Researcher: The target is ArsR2, an arsenic resistance transcriptional regulator from Gammaproteobacteria: MNPSLLFKCLSDETRLLSTLLIYTENELCVCELMEALDDSQPKISRHLAQLRSCGLLADRRDRQWVYYRLHPDLGSWVHEILATTAGAEKERLSQALDKLHVMQCRPQSCA

The starting binder is an antibody Fv, numbered sequentially along each chain: VH: QVQLVQSGAEVKKPGASVKVSCKASGYTYNYPLIHWVRQAPGQGLEWMGRINRYVGLTKYAPRLQDRVTMTRDTSTSTVYMELSSLRSEDTAVYYCARQEGRFIAYWGQGTTVTVSS VL: DVVMTQSPLSLPVTLGQPASISCKSSQSLTNSYGQRLLNWFQQRPGQSPRRLIYWASNRDSGVPDRFSGSGSGTDFTLKISRVEAEDVGVYYCMQDLAFPYTFGQGTRLEIK

Here is the predicted structure of the unmutated complex.
Amino acid sequence: MNPSLLFKCLSDETRLLSTLLIYTENELCVCELMEALDDSQPKISRHLAQLRSCGLLADRRDRQWVYYRLHPDLGSWVHEILATTAGAEKERLSQALDKLHVMQCRPQSCA
Amino acid sequence: QVQLVQSGAEVKKPGASVKVSCKASGYTYNYPLIHWVRQAPGQGLEWMGRINRYVGLTKYAPRLQDRVTMTRDTSTSTVYMELSSLRSEDTAVYYCARQEGRFIAYWGQGTTVTVSS
Amino acid sequence: DVVMTQSPLSLPVTLGQPASISCKSSQSLTNSYGQRLLNWFQQRPGQSPRRLIYWASNRDSGVPDRFSGSGSGTDFTLKISRVEAEDVGVYYCMQDLAFPYTFGQGTRLEIK
């Protein structure tokens, strides 16, 4: 991962917000991101695939469920950029997280 | 190997505040969520809340939300739990715990807080 | 808040014999995907809690296979097939379906 690749990978609003939400919640599945961002499954799934392809995200499987998390090999400079960006977007992230936290029977996995 | 090391035991009077620290040692960038759980003597465990230690976003148990504040210092990899307006029923061992994946998994050693007049 | 009720609260067991601990919740812990959001923790004397079981029946890494969890809906059970000396401690169930997360009262397991 280098800075040019990171910024290219995050240049889309859906990929940026998805990454910040995952950073904030440790890991999330597709349906949680659909709820938090009010967006379609095909669009979210495509962007998650791109985030995994660029090395920003990794998926973790637990039984039949898939969770997306930050790639474990990311350098500290990436975490610092994401933390600063999440701070700048704190109100927007809080609004998205409120939608997520009011999901009844919130799924541990939707994929 | 990541360890959570908490500050030492404290004795407080009713009406005071206490601030307990929890320092993560080792590589911790992939574990943003720290929970706080307390255990009163002879009683069970009570979840107090959680903090994202990079962003600072918190979620508190409703019963405690008026008295609990969680903060962090990213430069020292430390989170803090402050409980104000202490009462004798706040006497407990206070644990910080790291969320791994979606579950509370690894716990600190605990900090004894005694509230007595 | 989801109320978690354990029984028994005290469980004396002969070494090598089975033990069974019940946990009941005030509402179903099954989400719409069939996951059962019930965890079991062990707290040995003088130690911090340790996770044993997640999703009602899945053993955490390093947990001996003599520990097993079962149940659904509002009724859950932790079983130890043959109790060993190191199993002494307090066992807690916890739900993580809804905030605030809540624990059962604990079951103290002792060797008699």
């Amino acid at each position: 991962m280098n800075p040019s690749l990171l910024f290219k990978c995050l240049s889309d609003e859906t990929r940026l917000l998805s990454t910040l939400l995952i950073y904030t919640e440790n890991e999330l599945c597709v349906c949680e991101l659909m709820e938090a961002l009010d967006d379609s499954q095909p669009k979210i799934s495509r962007h998650l695939a791109q985030l995994r392809s660029c090395g920003l995200l990794a998926d973790r499987r637990d039984r039949q469920w898939v969770y997306y998390r930050l790639h474990p090999d990311l350098g500290s400079w990436v975490h610092e950029i994401l933390a600063t960006t999440a701070g700048a977007e704190k109100e927007r992230l809080s609004q998205a997280l409120d939608k997520l936290h009011v999901m009844q029977c919130r799924p541990q996995s939707c994929a | 190997q990541v360890q959570l090391v908490q500050s030492g035991a404290e004795v407080k009077k009713p009406g005071a505040s206490v601030k307990v620290s929890c320092k993560a040692s080792g590589y911790t960038y992939n574990y943003p969520l720290i929970h706080w759980v307390r255990q009163a003597p002879g009683q069970g465990l009570e979840w107090m809340g959680r903090i994202n230690r990079y962003v600072g976003l918190t979620k508190y148990a409703p019963r405690l939300q008026d008295r609990v504040t969680m903060t962090r210092d990213t430069s020292t990899s430390t989170v803090y739990m402050e409980l104000s307006s202490l009462r004798s029923e706040d006497t407990a061992v206070y644990y910080c715990a790291r969320q791994e994946g979606r579950f509370i998994a690894y716990w600190g050693q605990g900090t004894t807080v005694t509230v007595s007049s | 808040d989801v109320v978690m009720t354990q029984s028994p609260l005290s469980l004396p067991v002969t070494l090598g014999q089975p033990a069974s601990i019940s946990c009941k919740s005030s509402q179903s812990l099954t989400n719409s995907y069939g996951q059962r959001l019930l965890n079991w923790f062990q707290q040995r004397p003088g130690q911090s809690p340790r996770r044993l079981i997640y999703w009602a029946s899945n053993r955490d890494s390093g947990v001996p296979d003599r520990f097993s969890g079962s149940g659904s809906g509002t009724d859950f059970t932790l079983k130890i097939s043959r109790v060993e000396a190191e199993d002494v401690g307090v066992y807690y169930c916890m739900q993580d379906l809804a905030f605030p997360y809540t624990f059962g009262q604990g079951t103290r397991l002792e060797i008699k």

Where does it sit?

Modeller: The heavy chain covers target Y23 to E27 and nearby helices, forming salt bridges to target E25 and E32. The light chain meets target D62, R63, W65 and Y67 and the C-terminal region. All structures and outcomes here are computed, with no experiment to confirm them.

Researcher: With the start as the reference, what do heavy-chain N30T and light-chain S32D and Q35L do together?

Modeller: Predicted affinity decreases sharply. Light-chain Q35 originally rests against target W65 and Q108, while heavy-chain N30 only grazes the target and light-chain S32 has no consistent partner. The variant cannot be placed reliably, and no single swap can be blamed.

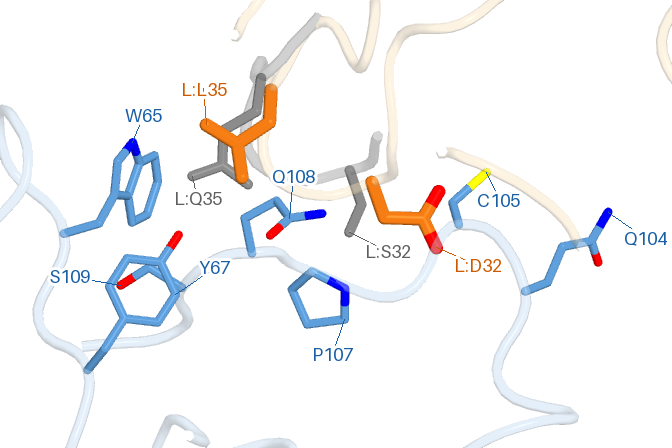
Light-chain Q35L and S32D are overlaid on the earlier pose near target W65 and Q108, with old side chains gray, new ones orange and target residues blue. Each close-up shows one of several predicted models, with close polar atoms joined by dashes; a bond that most other predictions lack is treated as absent in the text.

Researcher: What about heavy-chain F103R?

Modeller: It ranks lower. The phenylalanine has no stable target contact and the variant's pose is uncertain, so contacts do not explain this. The ring may help support CDR-H3.

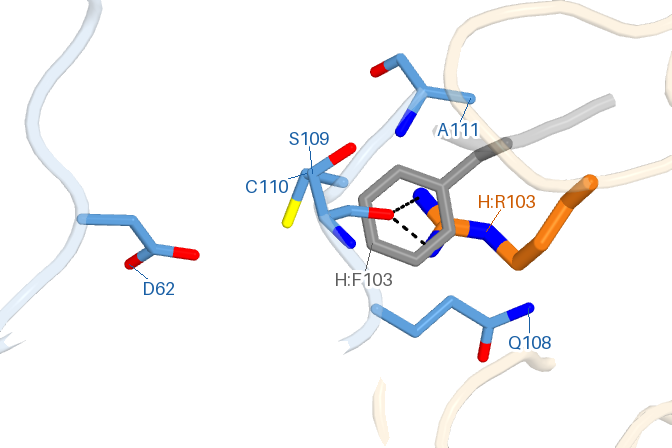
Heavy-chain F103R is shown with target D62 and Q108 to A111.

Researcher: And heavy-chain Y54N, in CDR-H2?

Modeller: This is expected to be a weaker binder, so the start remains the reference. The tyrosine lies against target Y23, and with asparagine no dependable pose emerges. In this setting, the ring may help anchor the loop.

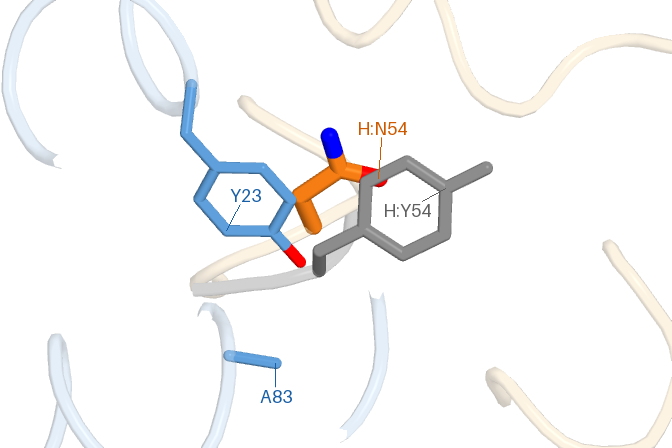
Heavy-chain Y54N is shown with target Y23 and A83.

Researcher: How does heavy-chain L57W fare, in the same loop?

Modeller: Predicted affinity increases, making this the reference. Leucine touches only target K90, whereas tryptophan spans T24, A86, K90 and L93. Its broad ring probably covers this helical surface more fully. Nearby, heavy-chain V55 shifts from target A86 to A83.

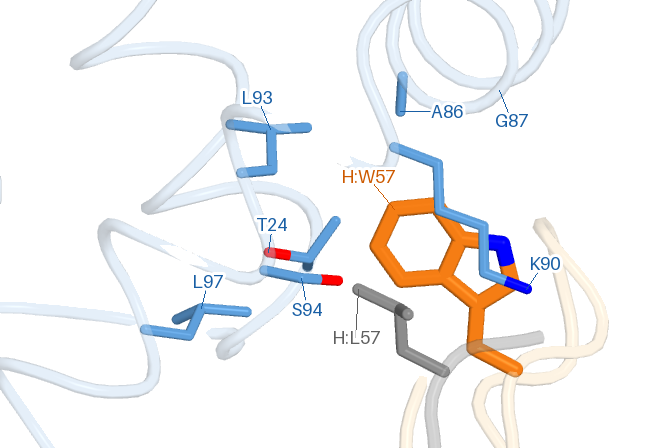
Heavy-chain L57W is shown with target T24, A86, K90 and L93.

Researcher: The next step is light-chain Y33D, in CDR-L1.

Modeller: It ranks lower and is dropped. Tyrosine contacts target C31, E32, W65 and M103 and hydrogen-bonds to the E32 backbone. Aspartate reaches only target S109. A negative charge may be poorly suited to a patch containing E32.

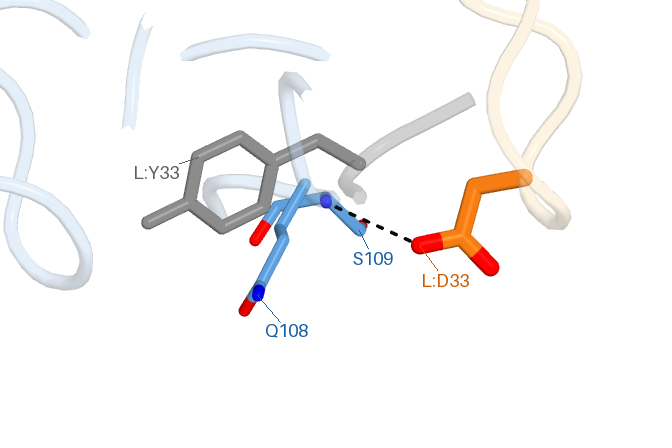
Light-chain Y33D is shown near target Q108 and S109, with the old binder overlaid on the new pose.

Researcher: What happens with heavy-chain G101I?

Modeller: A large decrease in predicted affinity follows. The glycine backbone in CDR-H3 hydrogen-bonds to target N26, and the variant has no trustworthy placement. A branched side chain plausibly crowds this close approach or disfavors the backbone shape it needs.

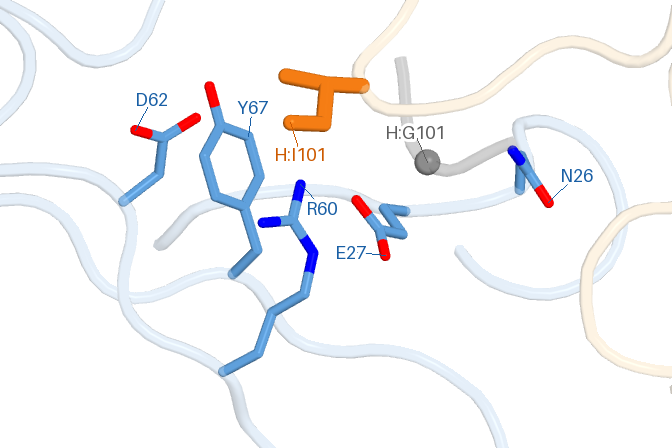
Heavy-chain G101I is shown with target N26, E27 and Y67.

Researcher: And heavy-chain Y54N on the current reference?

Modeller: This time it ranks higher and is kept. Both side chains touch target Y23, so that contact does not explain the gain. The only difference from the earlier attempt is heavy-chain W57, which may anchor the loop well enough for a smaller neighbor to suit it. A swap's effect can reverse with its background.

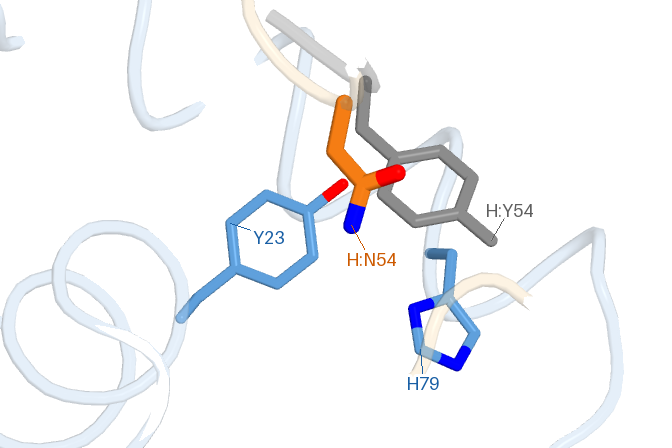
Heavy-chain Y54N is shown with target Y23 and H79.

Researcher: What about heavy-chain N30Y with light-chain Y33L and F99A?

Modeller: That is expected to be a much weaker binder. Heavy-chain Y30 keeps a hydrogen bond to the target P72 backbone and adds one to L74, and light-chain L33 still meets target C31 and W65. However, light-chain A99 loses target H101, and the salt bridge from heavy-chain R50 to target E25 disappears. These losses may outweigh the new contacts, but the swaps cannot be separated.

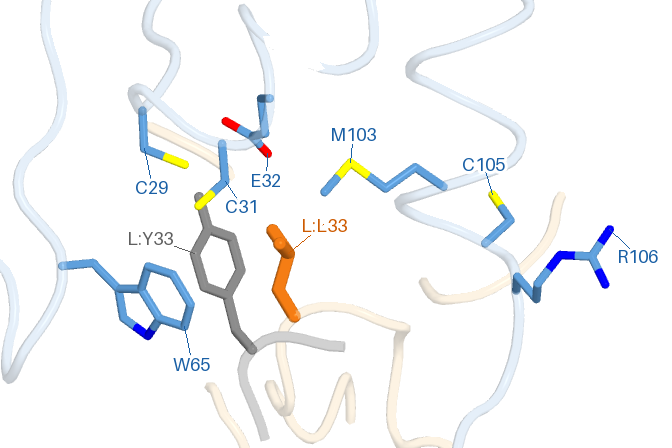
Light-chain Y33L is shown with target C31, E32, W65 and M103.

Researcher: How does light-chain T30V do?

Modeller: Predicted affinity is essentially unchanged, and the reference stays. Neither side chain engages the target consistently from this CDR-L1 position. A new hydrogen bond from light-chain N58 to target R63 brings no evident benefit.

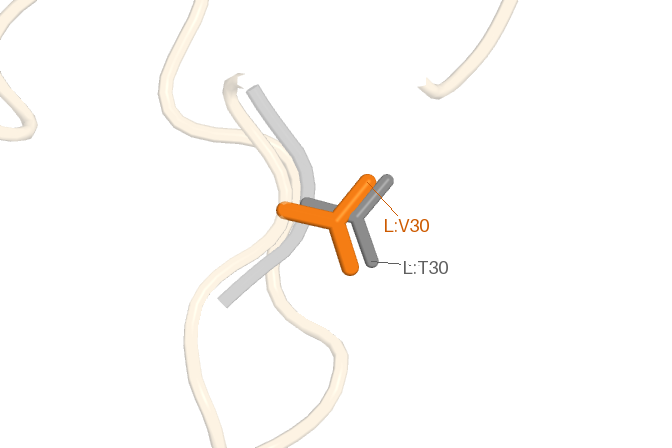
Light-chain T30V is shown with no target residue close enough to draw.

Researcher: And light-chain S32M?

Modeller: It ranks about level and is not kept. Serine brushes target R106 and P107, while methionine settles against M103. Meanwhile light-chain Y33 loses target C110, so the gain and loss may cancel.

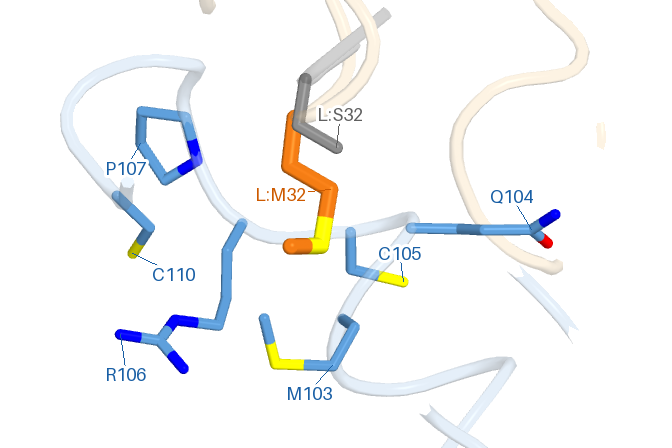
Light-chain S32M is shown with target M103, R106, P107 and C110.

Researcher: This step combines heavy-chain W57M and R102E with light-chain Y54M.

Modeller: It ranks far lower, with no reliable pose. In the reference, heavy-chain W57 covers the helical patch, heavy-chain R102 forms a salt bridge with target E32, and the framework residue light-chain Y54 hydrogen-bonds to target D62. Glutamate near target E27 and E32 would probably be repelled, though any of the swaps could contribute.

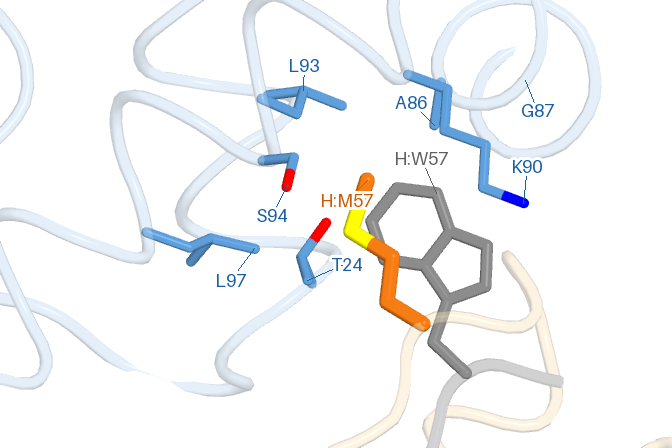
Heavy-chain W57M is shown with target T24, A86, K90, L93 and L97.

Researcher: What does heavy-chain Y29R do, in CDR-H1?

Modeller: Predicted affinity decreases. Tyrosine lies across target S76 and H79, while arginine retains only H79. A flat, neutral ring seems to fit this helix better than a flexible, charged chain.

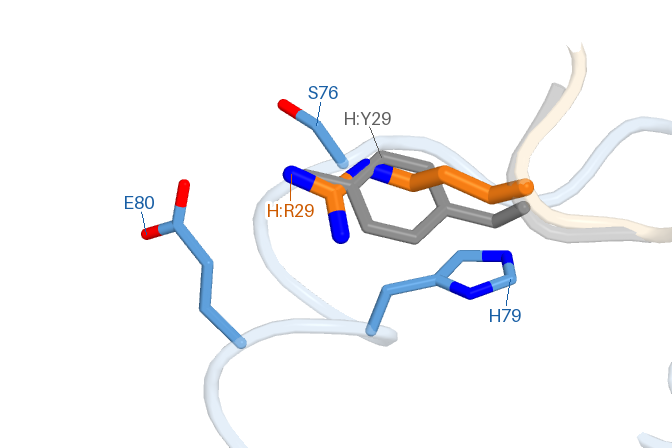
Heavy-chain Y29R is shown with target S76, H79 and E80.

Researcher: And heavy-chain R50I, G101T and F103T?

Modeller: The expected result is a far weaker binder, and its placement is unresolved. Isoleucine cannot reproduce the salt bridge to target E25, and threonine adds a branch where glycine approaches target N26. Heavy-chain positions 101 and 103 each fare poorly when swapped alone, but their shares here are unknown.

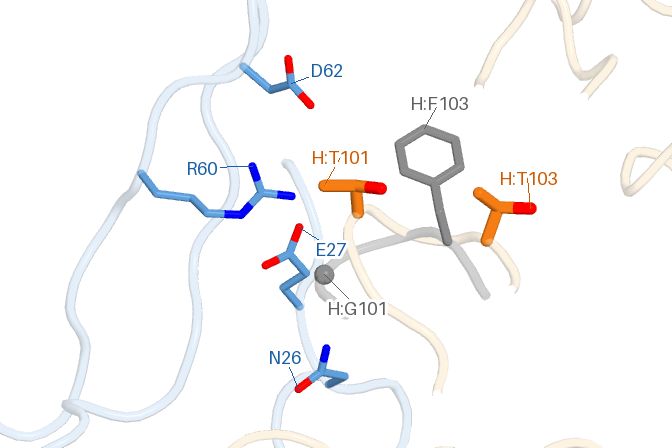
Heavy-chain G101T and F103T are overlaid on the earlier pose near target N26, E27, R60 and D62.

Researcher: Next come heavy-chain V55I and R102K with light-chain Y33N.

Modeller: The ranking hardly moves, so the reference stands. Heavy-chain I55 adds target T24 to its contacts with Y23 and A83. Heavy-chain K102 preserves the bridge to target E32 and the hydrogen bond to the E27 backbone. Light-chain N33 keeps target W65 but loses C29, C31 and C110. The effects may offset one another, or each may be small.

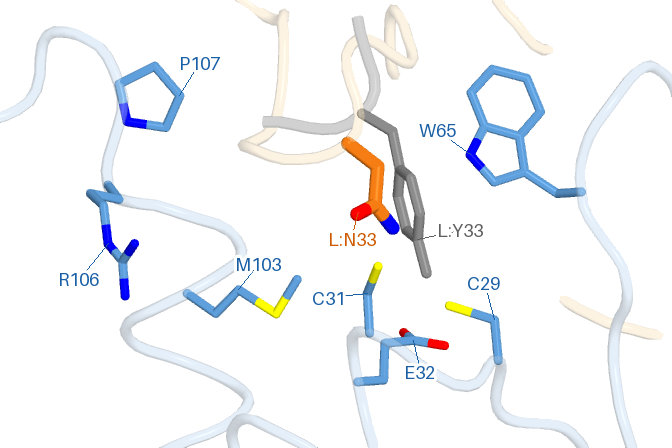
Light-chain Y33N is shown with target C29, C31 and W65.

Researcher: What if heavy-chain V55I and R102K come with heavy-chain Y31D instead?

Modeller: This is expected to be a stronger binder and becomes the reference. Heavy-chain Y31 has no lasting contact, but aspartate hydrogen-bonds to target N26 and forms a salt bridge with R69. Its neighbors engage too: heavy-chain N30 bonds to the target L70 backbone, and the heavy-chain L33 backbone to target N26. The other two swaps make much the same contacts as in the previous step. Aspartate is the likely contributor, but light-chain Y33 is also retained here, so the comparison does not isolate it.

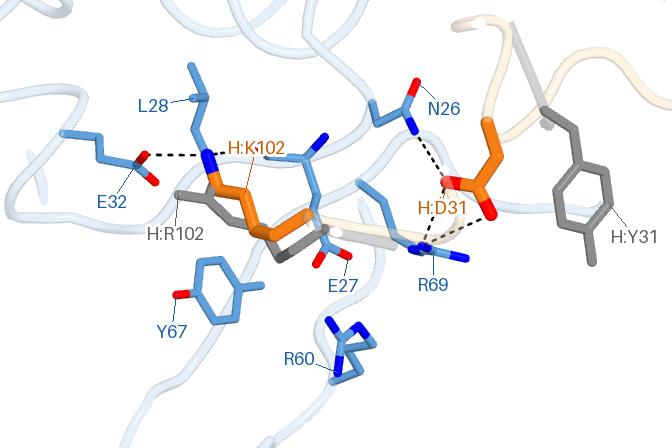
Heavy-chain R102K and Y31D are shown with target N26, E27, E32, Y67 and R69.

Researcher: How about heavy-chain Y29F and K102R with light-chain Y54R?

Modeller: Predicted affinity decreases. Both heavy-chain swaps preserve their contacts. Light-chain R54 gains a salt bridge to target D62 in place of the tyrosine's packing and hydrogen bond. That exchange may be unfavorable, although it is not tested alone.

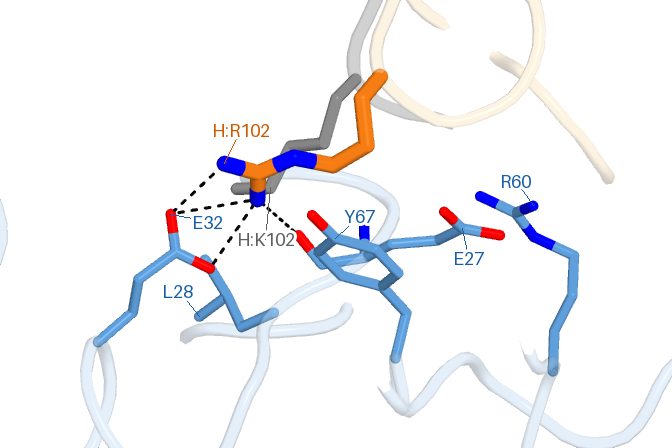
Heavy-chain K102R is shown with target E27, E32 and Y67.

Researcher: Which design is best overall?

Modeller: The one carrying heavy-chain Y31D, Y54N, V55I, W57 in place of leucine, and R102K, with the light chain unchanged. It ranks far higher than the start, and its predicted interface is moderately confident.

Its sequence is: VH: QVQLVQSGAEVKKPGASVKVSCKASGYTYNDPLIHWVRQAPGQGLEWMGRINRNIGWTKYAPRLQDRVTMTRDTSTSTVYMELSSLRSEDTAVYYCARQEGKFIAYWGQGTTVTVSS VL: DVVMTQSPLSLPVTLGQPASISCKSSQSLTNSYGQRLLNWFQQRPGQSPRRLIYWASNRDSGVPDRFSGSGSGTDFTLKISRVEAEDVGVYYCMQDLAFPYTFGQGTRLEIK

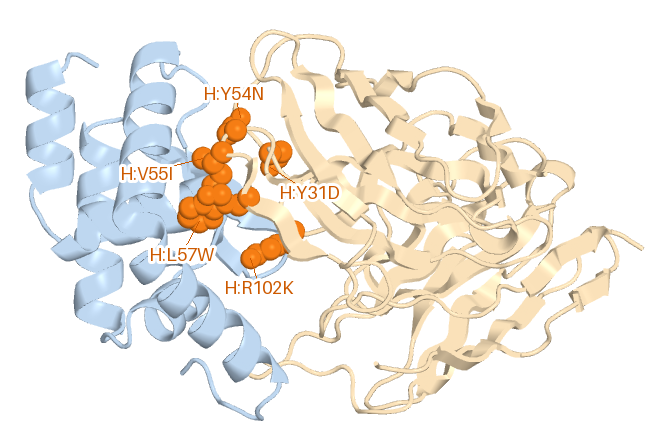
The whole complex shows the target in pale blue and the binder in pale orange, with side chains that differ from the start as orange spheres.

Researcher: So what does this target want from a binder?

Modeller: The predictions favor a large aromatic at heavy-chain 57, against target T24, A86, K90 and L93. With that present, they prefer asparagine to tyrosine at heavy-chain 54. The best design also pairs charges: heavy-chain D31 with target R69, heavy-chain R50 with target E25, and heavy-chain K102 with target E32, a bridge that arginine makes too. Glycine is favored at heavy-chain 101, beside target N26, as are aromatic rings at heavy-chain 29 and 103. Light-chain Y33, Y54 and W55 cover the surface around target D62 and W65, and light-chain F99 meets target H101.

The predictions argue against bulk at heavy-chain 101, aspartate at light-chain 33, and arginine at heavy-chain 29 or 103. Less directly, the combined swaps warn against giving up the salt bridges to target E25 and E32.